Q: What is the target, and where does the binder sit on it?

A: It is a bacterial LpdD-like chaperone-like domain-containing protein, possibly just one domain of it. The site combines an exposed strand, neighbouring helices and nearby loops.

Q: The target sequence is: MGRVLRFETKTGVCDLEAAAVWVGSDLLVWIQGGEAPHIGAVAMAQPRPSLADPNKVSATTSVFAYVGHKEDMLAQKAAQTLASALNTRVVVTAGAHWDNLDSAGIKKVMANFNDLLGVVLQGLLRE

The starting 65-residue minibinder is: DPDRLSPAEFRELVRLAAKYFKGATEETLMRFGGTREQNPDAGDDPAEQERLMYLYMKYQNQKSQ

The predicted pose of the binder on its target:
């Protein structure tokens, strides 16, 4: 098994972390945050030429969410972004839950998630 | 209640979901769990995707409370 790379946000509010490992040329990522560890959703993506511009890489993405879980959008976005940017097949799990989030909290989670994806991508590109 | 989707926000969520999620309808958004495919023909408008993510997470969050 390859080396596990770890990433996190450090804003102090609704922070997220990720771990990534290469399985040969394929990527496994798990994203977590909130009050207890869990997996609420999984997404997978495979790179393909963009329909709009065949010289650019896009991805075909599918996602599954367990009943009662809402992390599917996080997993989907991460899988799509990483598969496209790295031109690689990727599987992402996401488990991120905070009780009683309000609208400001949702925006904070989204902001931290976007920041997390940025550091993950930069870290993986430096490999 | 600013922390719940307004009727206008819900209509916007349904419109965006129908564009970006394969086969999405109001009824499928009301269900819990299961599989979803990205719509390959939807294009890549960053502002719409960010708005969809916000509305979707807000809706799913209120369903779980």
């Amino acid at each position: 098994m390859g080396r596990v790379l770890r990433f996190e946000t450090k804003t102090g509010v609704c922070d997220l972390e990720a771990a990534a490992v290469w399985v040969g040329s394929d990527l496994l990522v798990w994203i977590q945050g909130g009050e207890a560890p869990h997996i609420g959703a999984v997404a997978m993506a495979q790179p393909r030429p963009s329909l709009a511009d065949p010289n650019k890489v896009s991805a075909t993405t599918s996602v599954f969410a367990y009943v009662g879980h809402k992390e599917d959008m996080l997993a989907q976005k991460a899988a799509q972004t990483l598969a496209s940017a790295l031109n690689t097949r990727v599987v992402v799990t996401a488990g991120a839950h905070w009780d009683n989030l309000d609208s400001a909290g949702i925006k904070k989670v989204m902001a931290n998630f976007n920041d997390l994806l940025g550091v993950v991508l930069q870290g993986l590109l430096r490999e | 209640d600013p922390d719940r989707l307004s009727p206008a926000e819900f209509r916007e969520l349904v419109r965006l979901a129908a564009k970006y999620f394969k086969g999405a309808t109001e009824e499928t958004l009301m269900r819990f769990g299961g599989t979803r495919e990205q719509n390959p023909d939807a294009g890549d408008d960053p502002a719409e995707q960010e708005r969809l993510m916000y509305l979707y997470m807000k809706y799913q969050n209120q369903k779980s409370q």

How do they fit together?

A: All structures and binding outcomes here are computer predictions, not measurements. Binder Gly34, Arg36 and Gln38 pair with the backbone of target Ala65, Val63 and Thr61. The binder's third helix lies across target Met73, Leu74, Ile106 and Met110. Each step changes the baseline, meaning the best binder so far.

Q: Could you tell me whether p.Pro2Ile with p.Phe21Tyr improves affinity?

A: No, predicted affinity drops. Both are loop changes. Ile2 touches target Asn100 but loses proline's backbone hydrogen bond to target Ser103. Tyr21 stays against target Met73 and adds a hydrogen bond to target Gln76. Either change could be responsible.

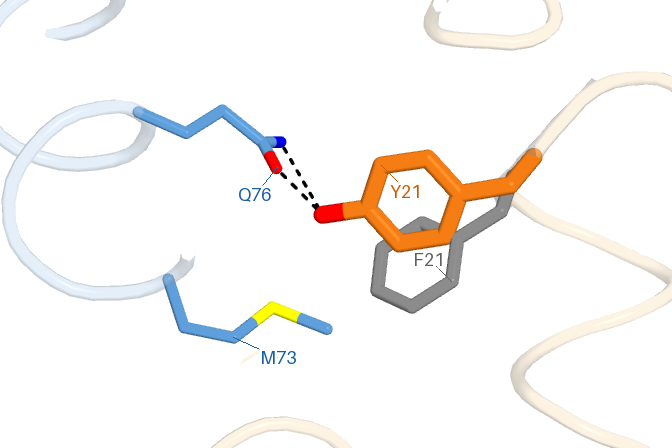
Binder p.Phe21Tyr is shown with the old side chain gray, the new one orange, and target Met73 and Gln76 blue. In every panel, a dashed line is a polar contact in that particular model; the description keeps to bonds found in a majority of the models.

Q: Does p.Asp41Trp with p.Tyr54Val improve binding?

A: No, predicted binding is far worse, and no reliable pose emerges. Loop residue Asp41 only grazes target Leu51, whereas helical Tyr54 covers target Ile106, Lys107 and Met110. Losing that ring is a plausible cause, though the bulky tryptophan may contribute.

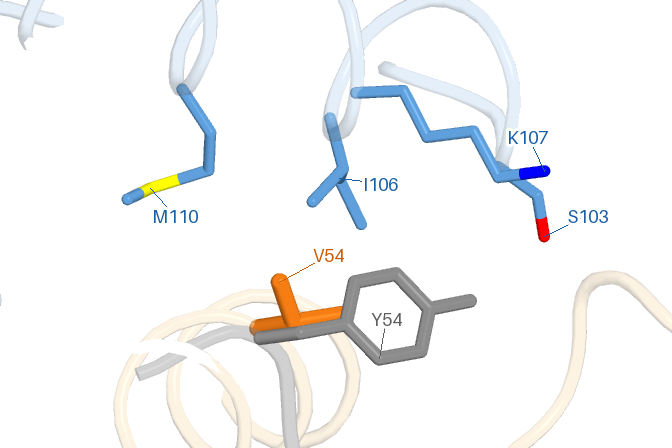
Binder p.Tyr54Val is shown with target Ser103, Ile106, Lys107 and Met110.

Q: Which direction does binding move with p.Phe21Arg and p.Glu50Tyr?

A: Downward, in the prediction. Position 21 trades packing against target Met73 for a salt bridge with target Asp72, while Tyr50 keeps glutamate's contact with target Met110. The charge pair may not repay the lost nonpolar contact.

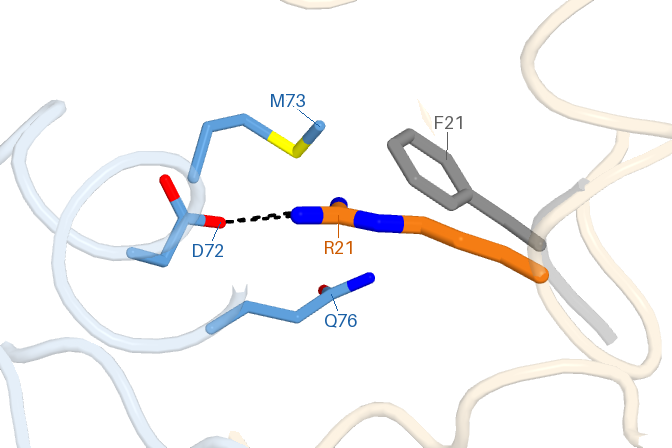
Binder p.Phe21Arg is shown with target Asp72, Met73 and Gln76.

Q: Would you expect p.Gln60Met to loosen the binder's hold?

A: Yes, the modelled hold loosens. Met60, in the third helix, keeps target Lys70 and reaches target Gly68. However, binder Thr35, Met57 and Asn61 lose contact with target Phe64, Leu74 and Ile106 respectively, which may outweigh the gain.

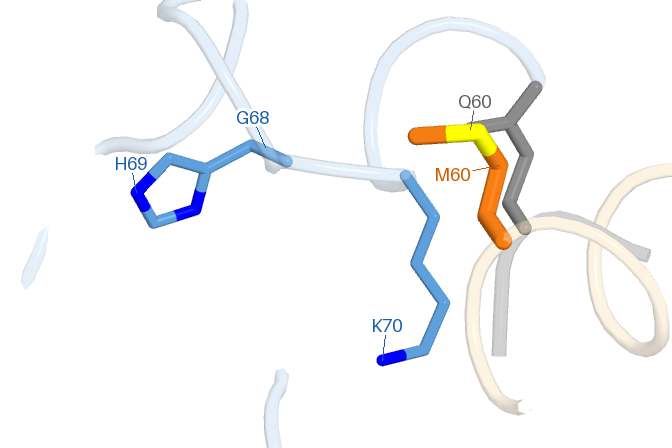
Binder p.Gln60Met is shown with target Gly68, His69 and Lys70.

Q: Up, down, or flat: binding after p.Gly33Met and p.Leu52Arg?

A: Down, as computed, with no dependable structure to explain it. In the baseline, loop residue Gly33 skims target Ala65 through Val67, and helical Leu52 rests on target Met73. Crowding the loop or putting charge beside that methionine could each hurt.

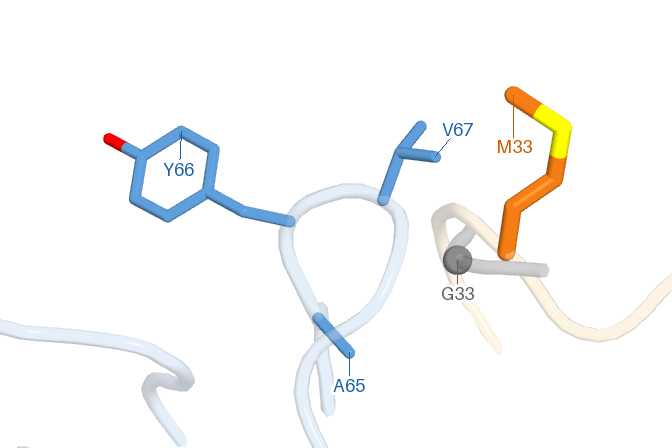
Binder p.Gly33Met is shown with target Ala65, Tyr66 and Val67.

Q: Can you say whether p.Met53Phe with p.Met57Ala improves affinity?

A: No, predicted affinity falls sharply, and the pose is uncertain. Between them, these helical methionines cover target Met73, Leu74, Ile106, Met110 and Phe113. A rigid ring may fit this hydrophobic patch poorly, and alanine may leave a gap.

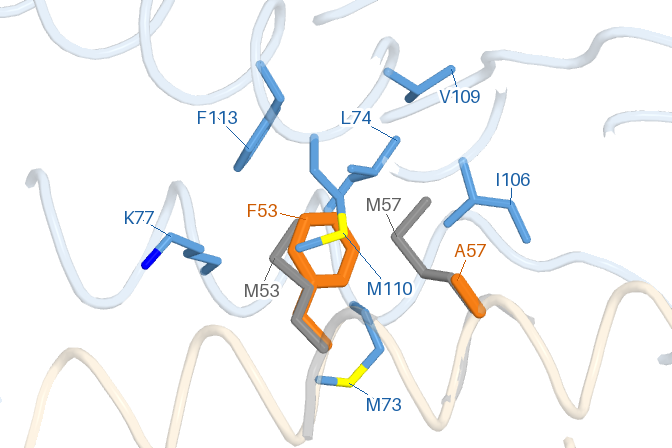
Binder p.Met53Phe and p.Met57Ala are shown with target Met73, Leu74, Ile106, Met110 and Phe113.

Q: Does p.Asp3Asn with p.Tyr54Phe improve binding?

A: No, the prediction is roughly neutral. Asn3 removes a negative charge beside target Asp102 but loses a hydrogen bond to target Ser103, effects that may cancel. Phe54 preserves the ring's packing. The baseline remains the starting design.

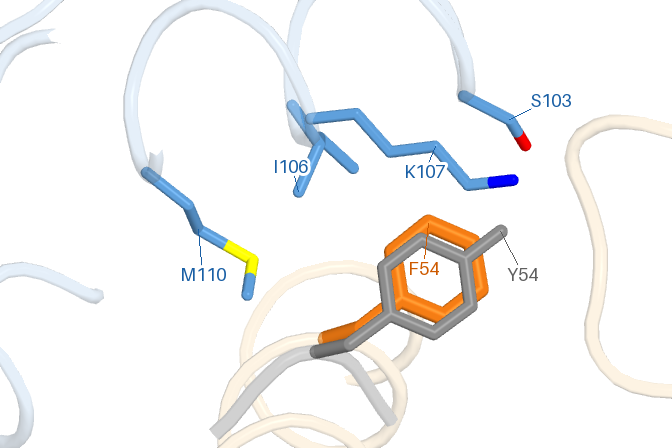
Binder p.Tyr54Phe is shown with target Ser103, Ile106, Lys107 and Met110.

Q: Which way does binding move with p.Glu50Met?

A: Downward, by prediction. Met50 touches target Asn114 as well as Met110, but farther along the helix, binder Met57 and Asn61 lose contact with target Leu74 and Ile106. The local gain may come at the expense of the helix's fit.

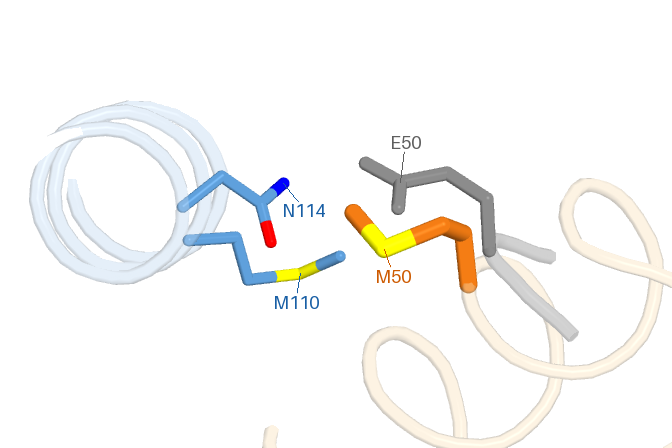
Binder p.Glu50Met is shown with target Met110 and Asn114.

Q: Would you expect p.Gly33Thr with p.Gln49Tyr to loosen the hold?

A: Yes, it is expected to loosen. Thr33 hydrogen-bonds to the backbone of target Ala65, and helical Tyr49 meets target Met73 and Lys77. Yet binder Met53 loses target Met110 and binder Thr35 loses target Phe64, contacts that may matter more.

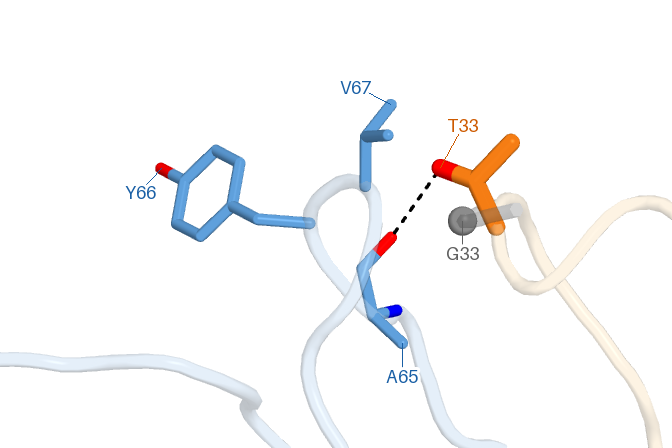
Binder p.Gly33Thr is shown with target Ala65, Tyr66 and Val67.

Q: Up, down, or flat after p.Arg36Met and p.Glu50Asp?

A: Predicted binding goes down. Met36 keeps the strand pairing but forfeits arginine's salt bridge to target Asp72 and hydrogen bond to target Gln76. The shorter Asp50 scarcely reaches target Met110. Both changes could contribute.

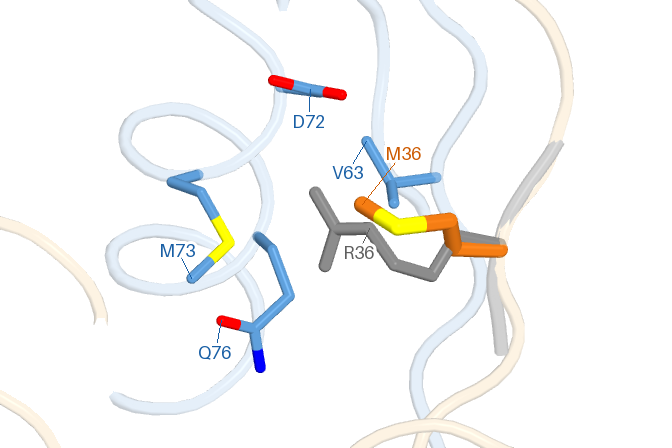
Binder p.Arg36Met is shown with target Val63, Asp72, Met73 and Gln76.

Q: Could you tell me whether p.Gln38Arg improves affinity?

A: Yes, predicted affinity improves. Just past the binder's strand, Arg38 keeps the backbone bond to target Thr61 and now lies against target Thr61 and Gln80. Its longer side chain probably adds contact without disturbing the pairing. This change joins the baseline.

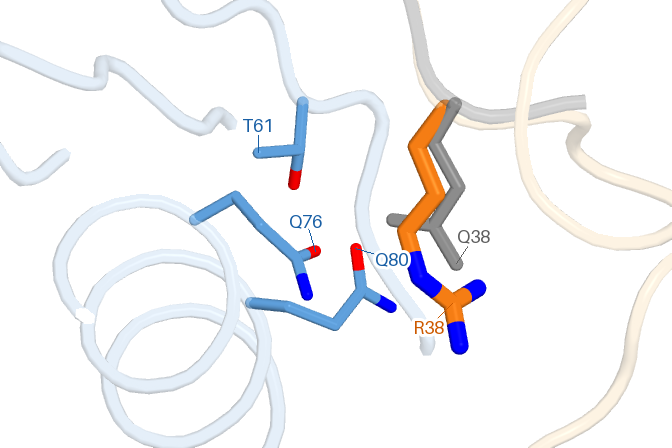
Binder p.Gln38Arg is shown with target Thr61, Gln76 and Gln80.

Q: Does p.Arg36Lys with p.Gln60Met improve binding?

A: Yes, computed binding improves, and both are kept. Lys36 preserves the backbone bond to target Val63 and the salt bridge to target Asp72. Met60 again reaches target Gly68, while binder Met57 and Asn61 now engage target Lys70. Since p.Gln60Met alone hurts the starting design, its effect may depend on Lys36 or Arg38, or Lys36 may supply the gain.

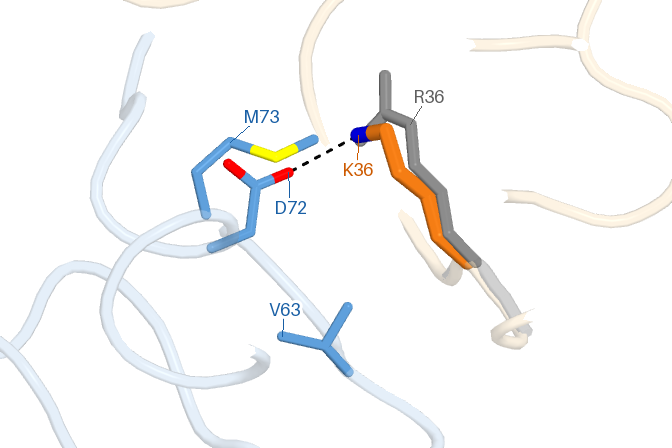
Binder p.Arg36Lys is shown with target Val63, Asp72 and Met73.

Q: Which direction does binding take with p.Glu37Gln and p.Asp44Pro?

A: Downward, as modelled. On the strand, Gln37 hydrogen-bonds to target Ser62. In the loop, Pro44 gives up faint contacts with target Ser58 and Gln80. Binder Met53 also loses target Leu74, so proline's rigidity may shift the following helix, but the contacts leave the cause open.

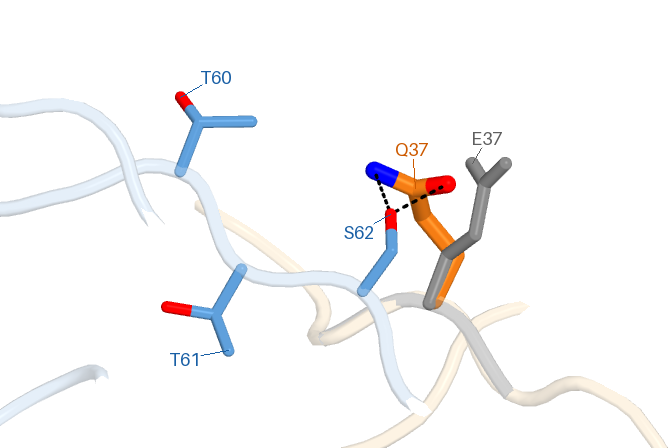
Binder p.Glu37Gln is shown with target Thr60, Thr61 and Ser62.

Q: Would you expect p.Arg38Lys with p.Met60Asp to loosen the hold?

A: Yes, the predicted hold loosens greatly. Lys38 exchanges contact with target Gln80 for a hydrogen bond to target Gln76. Asp60 loses target Gly68 and touches target Lys70 without forming a salt bridge. Binder Met53 and Met57 also shed contacts. Lost packing and a poorly paired charge may both cost.

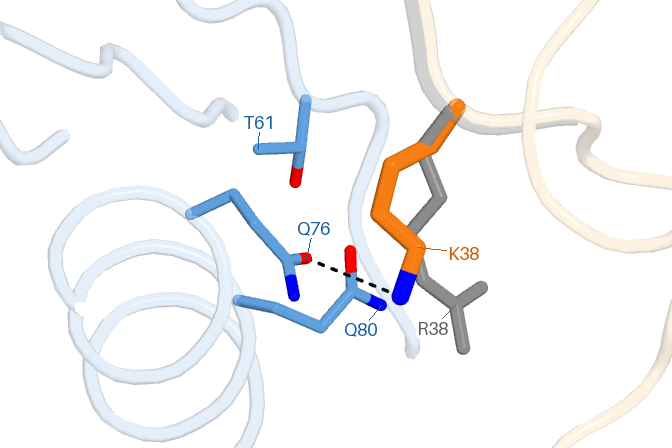
Binder p.Arg38Lys is shown with target Thr61, Gln76 and Gln80.

Q: Up, down, or flat: binding after p.Phe32Pro and p.Asn61Asp?

A: Up, in the prediction, so both enter the baseline. Loop position 32 shifts from target Gly68 to Val67. Helical Asp61 replaces hydrogen bonds to target Lys70 and Leu101 with a salt bridge to that lysine. The charge pair, a stiffer loop, or both could account for the gain.

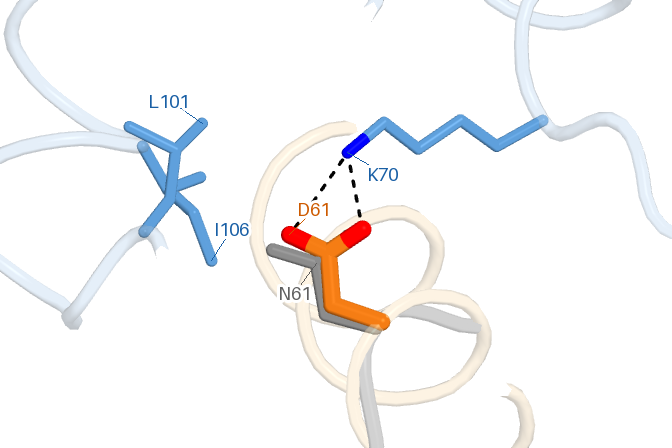
Binder p.Asn61Asp is shown with target Lys70, Leu101 and Ile106.

Q: Can you say whether p.Tyr54Phe alone improves affinity?

A: No, predicted affinity is steady, and Tyr54 stays. Phe54 loses the hydrogen bond to target Ser103 but keeps the packing, suggesting that the ring matters more than its hydroxyl.

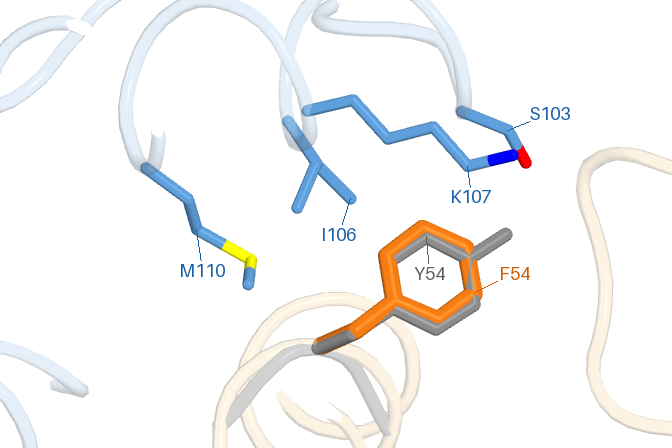
Binder p.Tyr54Phe is shown with target Ser103, Ile106, Lys107 and Met110.

Q: Which design is best overall?

A: The one carrying p.Phe32Pro, p.Arg36Lys, p.Gln38Arg, p.Gln60Met and p.Asn61Asp. It is predicted to bind far better than the start, with a confidently modelled interface.

Its sequence is: DPDRLSPAEFRELVRLAAKYFKGATEETLMRPGGTKERNPDAGDDPAEQERLMYLYMKYMDQKSQ

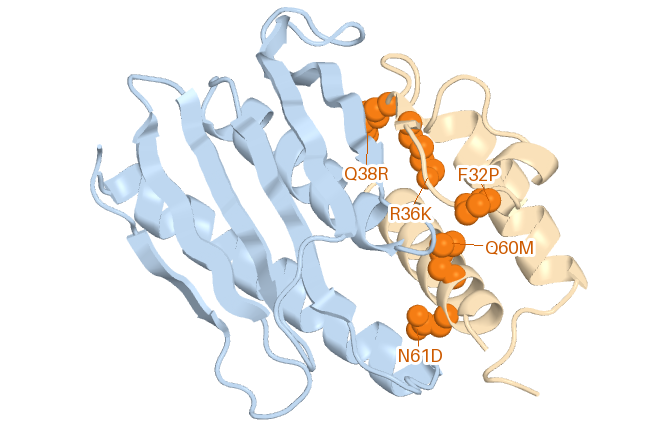
The whole final complex shows the target pale blue, the binder pale orange, and side chains that differ from the start as orange spheres.

Q: What does this target want from a binder?

A: The predictions favor backbone pairing from binder positions 34, 36 and 38 to the target strand, with a positive side chain at 36 facing target Asp72 and arginine at 38 reaching target Gln80. Over the hydrophobic patch, they favor flexible binder Met53 and Met57 and an aromatic ring at 54, with binder Phe21, Leu52 and Tyr56 around target Met73. Near target Val67, Gly68 and Lys70, they favor binder Pro32, Met60 and acidic Asp61, though each arrives alongside another change.

They disfavor methionine at binder position 50. From paired changes, where blame is less certain, they also advise against shrinking 54 or 57, enlarging Gly33, removing the charge at 36, or placing aspartate at 60. Above all, they favor keeping the strand pairing and the hydrophobic patch engaged, since a new contact alone does not ensure better predicted binding.